Mutations in a minibinder against a Bacillota tetratricopeptide repeat protein

The target is a tetratricopeptide repeat protein from Bacillota, or possibly one domain of it. The site is a largely helical surface, bordered by a loop and the C-terminal tail.

Target sequence: MELFSKKKNEEVAIDELTLQIKAKLDELAEKGSQLEEEEQYEEAIQVWKEALSLIPEPQQFYSETMWFLAAIGDIYFQKRQYEKAHECFDKARGNLSGEGYGNPFVMLRLGECCLEIGDEKNATEYLLRAYMFEGKEIFEPDEDGNDDGKKYFDYLRTHVENIE

Starting minibinder, 69 residues: MTKEQFTKIFAEVFGYQNKSTKVGRDLLEVDPKDILYFDEEYDDEEDKELKKEFKEDTKKLMKKYFGEN

The predicted pose of the binder on its target:
Amino acid sequence: MELFSKKKNEEVAIDELTLQIKAKLDELAEKGSQLEEEEQYEEAIQVWKEALSLIPEPQQFYSETMWFLAAIGDIYFQKRQYEKAHECFDKARGNLSGEGYGNPFVMLRLGECCLEIGDEKNATEYLLRAYMFEGKEIFEPDEDGNDDGKKYFDYLRTHVENIE
Amino acid sequence: MTKEQFTKIFAEVFGYQNKSTKVGRDLLEVDPKDILYFDEEYDDEEDKELKKEFKEDTKKLMKKYFGEN
């Protein structure tokens, strides 16, 4: 079995470049999270947009793209800027890694945004997907006791029969 | 929501929850009718059990949400 000395040299060079990008993305993710905790929301968004700019085209091939879009989208969602949030979460859904449709949080937020902008067909589908993944618990009050999820669970219950 | 739309959504959720298996990956790639009604071709015991589970859960959900037996 031939083992690979030329492939190792190429992997080392690739790993160093990839490692540098990953380290910077991790730094910017943490910086944005710190800004968000300090309620510096626009600054957090700008930091995470900088992170997105470092991801190679086509960005849709990288799961990191989905994560930063979801982070930005959640700030817009919390600020009730539902059209901007919807744009972020819809891009996260369409990420070519295939993980957007498999991510319960992305499905929840996208469904909630769809309802707020009047897209009831997609709202019902995405909220149902979130429910199928995690049950009613994904709609329960957040860590601060905010019960905003109740509105969306009630909506789902009236549009899909026998949701418990 | 139509029965077909509901089944597609459930199939995709089930597929993502089991994407390490051939059944899970198939549910993400093919029409679930091909798995429900016409295709019993898995060799792996885990895949056979998951397909059985998918078919039984789909039947229960159809009964619950659409009144089918």

The binder's first helix lays F6, I9, F10 and V13 across the target's hydrophobic L128, M132 and F133, while its fourth helix meets the tail around target N162. All structures and binding effects here are computed rather than measured, and may be mistaken. Each variant mutates the best binder so far, called the parent.

Y16F alters a helix 1 tyrosine that rests against target G98, Y101, G102 and F133 and hydrogen bonds to the G98 backbone. The variant is predicted to underperform the parent by a wide margin. No reliable binding mode emerges, suggesting that the hydroxyl helps seat the ring in this background.

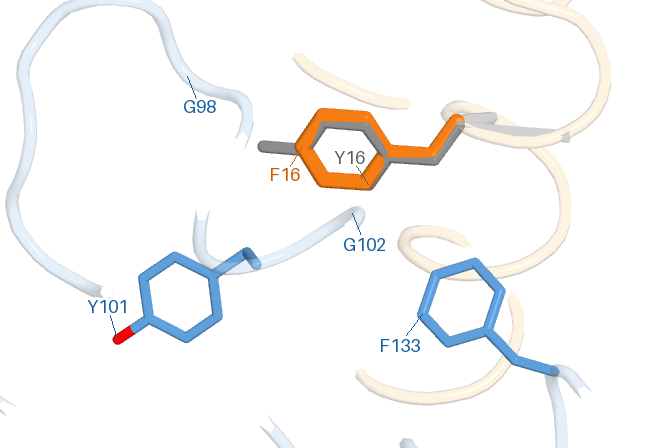
Y16F overlaid on the parent's pose, with the old side chain gray, the new one orange, and target G98, Y101, G102 and F133 blue. Here and below, any dashes link polar atoms that lie close in one sampled model; the description keeps to bonds found in a majority of the models.

V23I, K51L and Y65L come together. Only Y65, in helix 4, has steady contacts, with target E161, N162 and I163. Computed against the parent, the set is positive for binding and is carried forward. L65 touches just N162, I23 and L51 stay off the interface, and binder F6 loses target M132. These contacts do not explain the gain.

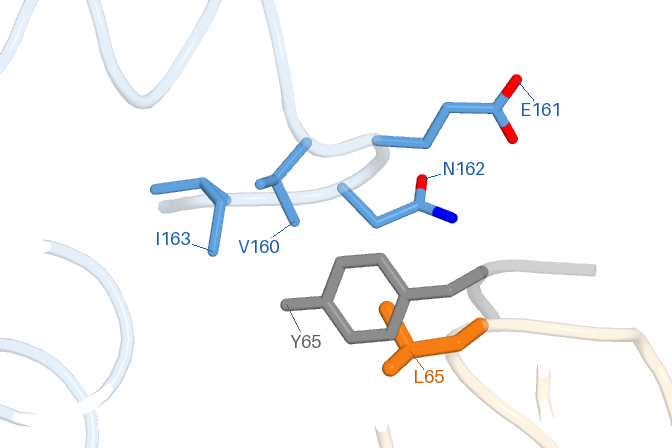
Y65L beside target V160, E161, N162 and I163.

Y16H replaces the ring that lies on target Y101, G102 and F133 and bonds to G98. The mutation is predicted to be highly unfavorable for binding. The binder cannot be placed with confidence, perhaps because the smaller, more polar histidine covers this patch poorly.

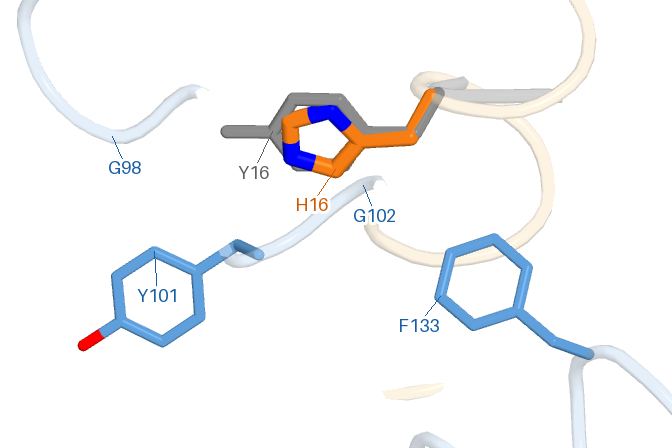
Y16H overlaid on the parent's pose, near target G98, Y101, G102 and F133.

M1I, I9D and L65R change the N-terminal contact with target L128, the helix 1 isoleucine amid target E125, L128, R129 and M132, and the leucine on target N162. In the predictions, the set falls far behind the parent. It has no dependable pose. Burying aspartate beside E125 is a plausible cost, though the mutations are not separated.

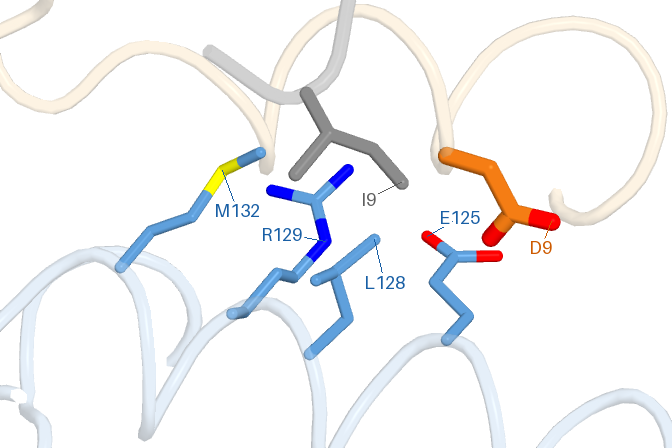
I9D overlaid on the parent's pose, among target E125, L128, R129 and M132.

Q5E adds a negative charge at a helix 1 position with no lasting target contact. The computed effect on binding is positive, and this variant becomes the parent. E5 finds no steady partner either, but binder F6 regains target M132. Longer-range attraction or a small shift of the helix may be responsible.

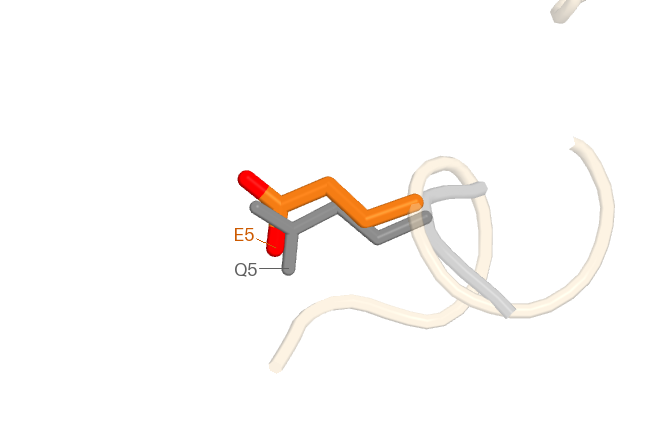
Q5E, with no target residue near enough to draw.

F6Q replaces a helix 1 ring lying against target L128, M132 and V160. It is predicted to be roughly neutral for binding and is not kept. Q6 only grazes those residues and E161, and binder L65 leaves target N162. Binder M1 picks up target T124 and E125, which may offset the losses.

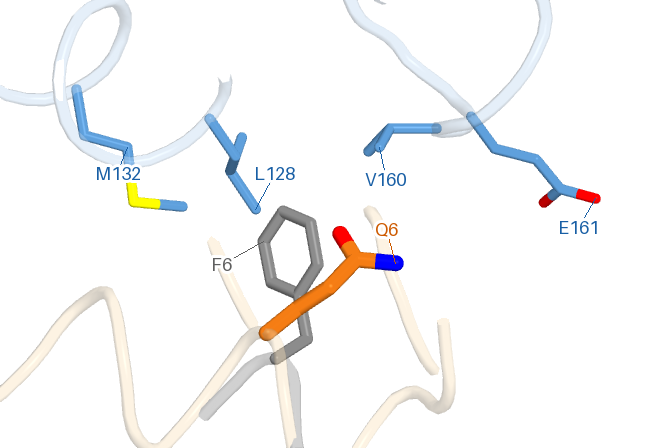
F6Q beside target L128, M132, V160 and E161.

E12K, K19H, K64S and L65R are combined. Binder E12 forms a salt bridge with target R129, loop residue K19 brushes target E99, and K64 and L65 lean on target N162, K64 adding a backbone hydrogen bond. The variant is expected to underperform the parent severely. Its placement is uncertain. Lysine facing R129 would turn attraction into repulsion, but any of the mutations could contribute.

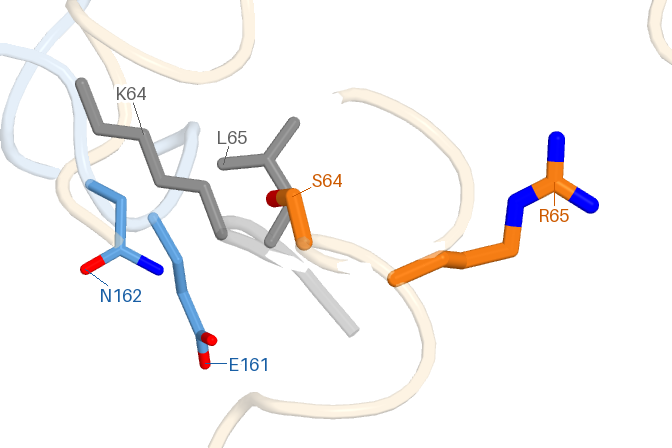
L65R and K64S overlaid on the parent's pose, near target E161 and N162.

I9L, Y16R, K19N and K64N alter, respectively, the packing around target L128, the ring on target Y101, G102 and F133, the glancing contact with E99, and the bond to N162. Computed against the parent, the outcome is strongly negative for binding. No convincing complex forms. Losing the aromatic ring is one possible cause among several.

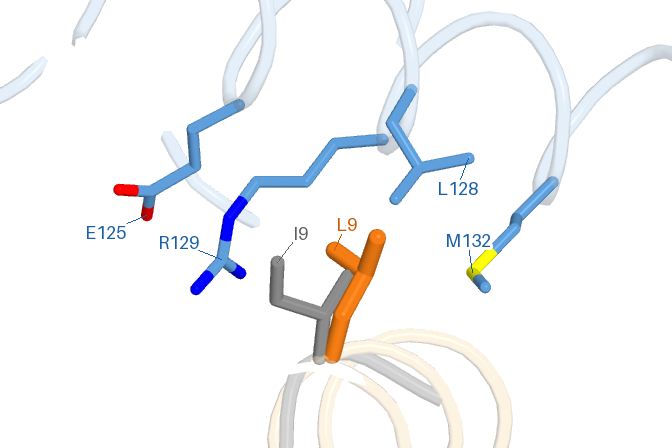
I9L overlaid on the parent's pose, among target E125, L128, R129 and M132.

I9R changes only the isoleucine nestled among target E125, L128, R129 and M132. It is predicted to be very unfavorable for binding. The binder has no settled position, probably because a long, charged side chain suits neither the hydrophobic packing nor the nearby R129.

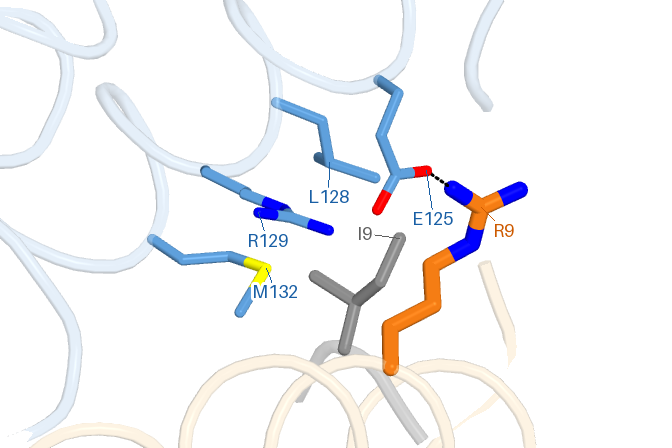
I9R with target E125, L128, R129 and M132.

Q17K lengthens a helix 1 residue that touches target F133. It is predicted to outperform the parent and is retained. K17 keeps that contact and hydrogen bonds to the backbone of target M132. Its carbon chain likely lies along the ring while its amine reaches a carbonyl.

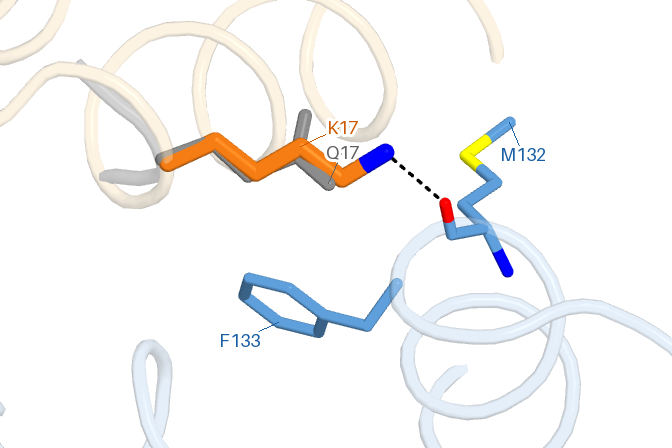
Q17K beside target M132 and F133.

Y16F, V30N, D57N and T58Y are made together. Binder Y16 covers target Y101, G102 and F133 and bonds to G98, whereas V30, in a loop, and D57 and T58, in helix 4, have no regular target partners. The computed outcome is positive for binding, and the whole set is kept. F16 preserves the ring packing without the hydrogen bond, and the other new residues remain off the interface. Binder L65 gains target V160, while K17 loses its bond to M132. Since Y16F alone fares badly in the starting design, the accompanying or earlier mutations presumably make the hydroxyl dispensable.

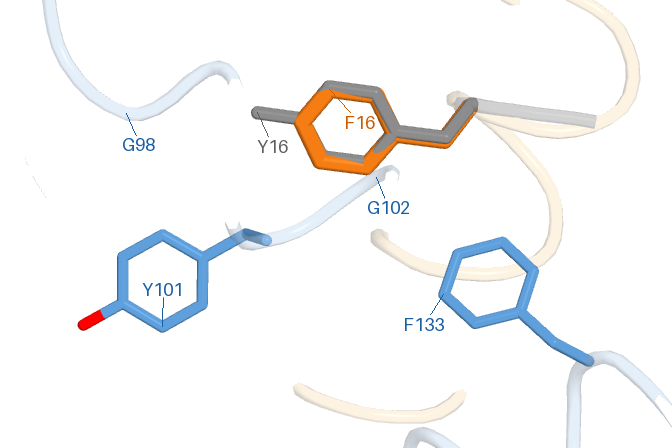
Y16F with target G98, Y101, G102 and F133.

K17N shortens the side chain resting on target F133. The mutation is modelled as strongly unfavorable for binding. No trustworthy pose remains, and asparagine may be too short and polar to lie along the ring.

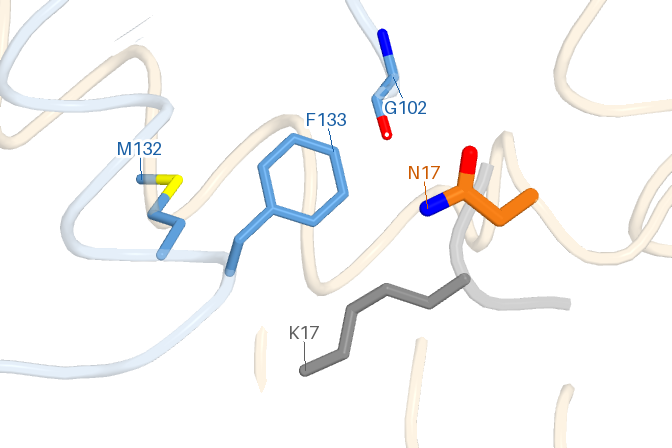
K17N overlaid on the parent's pose, near target G102, M132 and F133.

K17Y puts an aromatic group in place of the same lysine on target F133. It is predicted to underperform the parent. Y17 only skims F133, suggesting that a rigid ring fits here less easily than a flexible chain.

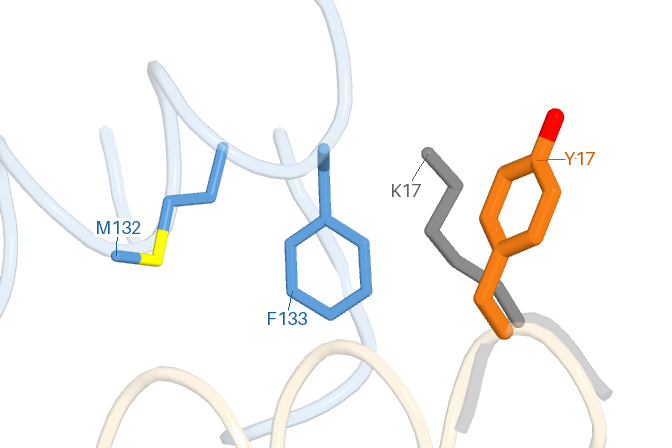
K17Y beside target M132 and F133.

I9A, F16A, K33E and K64L form the next variant. Binder I9 contacts target E125, L128 and R129, F16 covers target Y101, G102 and F133, and K64 hydrogen bonds with target N162 and E164. K33, in helix 3, has no steady contact. Computed against the parent, the set is sharply negative for binding. It yields no clear complex, plausibly because the alanines strip away hydrophobic surface, though individual effects are unknown.

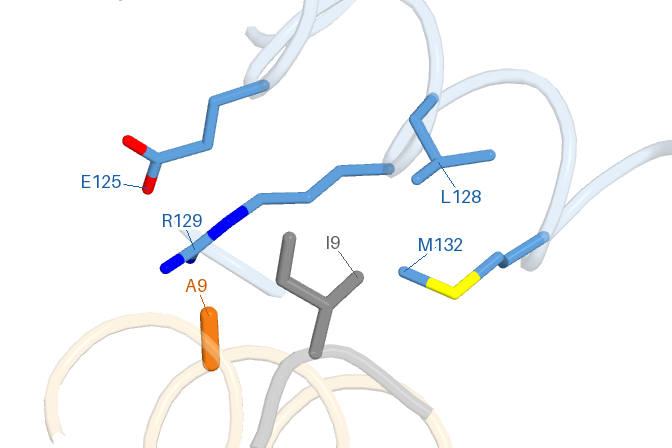
I9A with target E125, L128, R129 and M132.

E5R, F6I, K17H and K64H also span both contact regions. In this parent, E5 forms a salt bridge with target K121, F6 sits on target L128 and M132, K17 meets target F133, and K64 holds the tail. The combination is predicted to be very unfavorable for binding. R5 pairs with target E125 but approaches the positive R129, I6 and H17 make only faint contact, and binder F16 and L65 lose target F133 and V160, respectively. H64 touches target E164, both H64 and L65 hydrogen bond with N162, and binder K8 no longer crowds R129. The looser hydrophobic packing seems to outweigh these compensations.

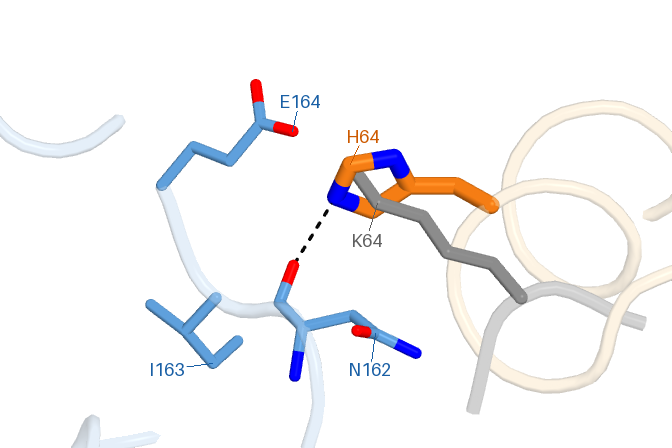
K64H beside target N162, I163 and E164.

I9A, K17Q and K64L trim the isoleucine on target E125, L128 and R129, restore glutamine beside target F133, and replace the lysine bonded to the tail. The set is predicted to underperform the parent greatly. Its binding mode is unresolved. Earlier parents dock with Q17, so I9A and K64L are the likelier causes.

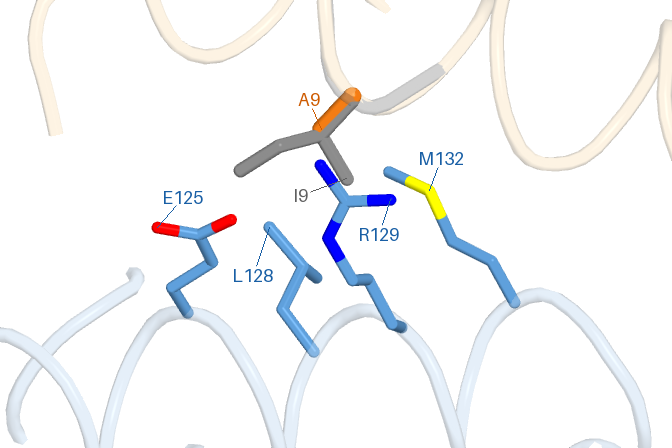
I9A overlaid on the parent's pose, among target E125, L128, R129 and M132.

The best design carries Q5E, Y16F, Q17K, V23I, V30N, K51L, D57N, T58Y and Y65L. It is predicted to bind far better than the start, with a confidently modelled interface.

Final sequence: MTKEEFTKIFAEVFGFKNKSTKIGRDLLENDPKDILYFDEEYDDEEDKELLKEFKENYKKLMKKLFGEN

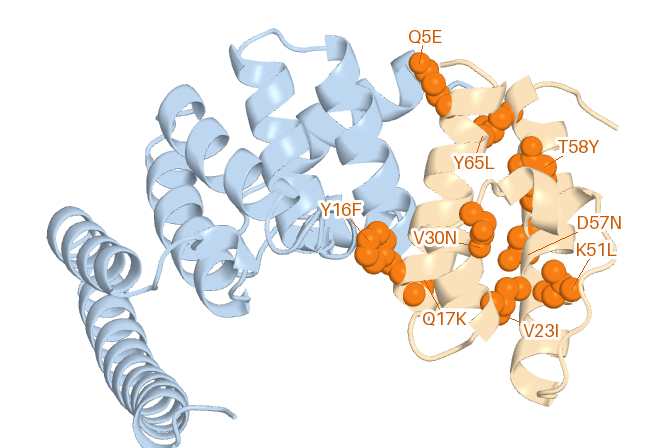
The final complex, with the target pale blue, the binder pale orange, and side chains that differ from the start as orange spheres.

The predictions favor a binder helix with a hydrophobic face, here F6, I9, F10 and V13, over target L128, M132 and F133. Position 9 does best as isoleucine, while position 6 tolerates glutamine. Position 16 calls for a large aromatic ring against target Y101, G102 and F133, either tyrosine or, in the final background, phenylalanine. Position 17 prefers a long, flexible lysine.

At the edges, the favored design pairs acidic E5 and E12 with target K121 and R129, and holds the target's tail through hydrogen bonds from K64 and packing from L65. Support for positions 12, 64 and 65 comes only from modelled contacts and combined mutations. The predictions argue against charge at position 9, histidine at 16, and asparagine or tyrosine at 17. Less directly, they also discourage shrinking positions 9 and 16 or making positions 5 and 12 positive near target R129.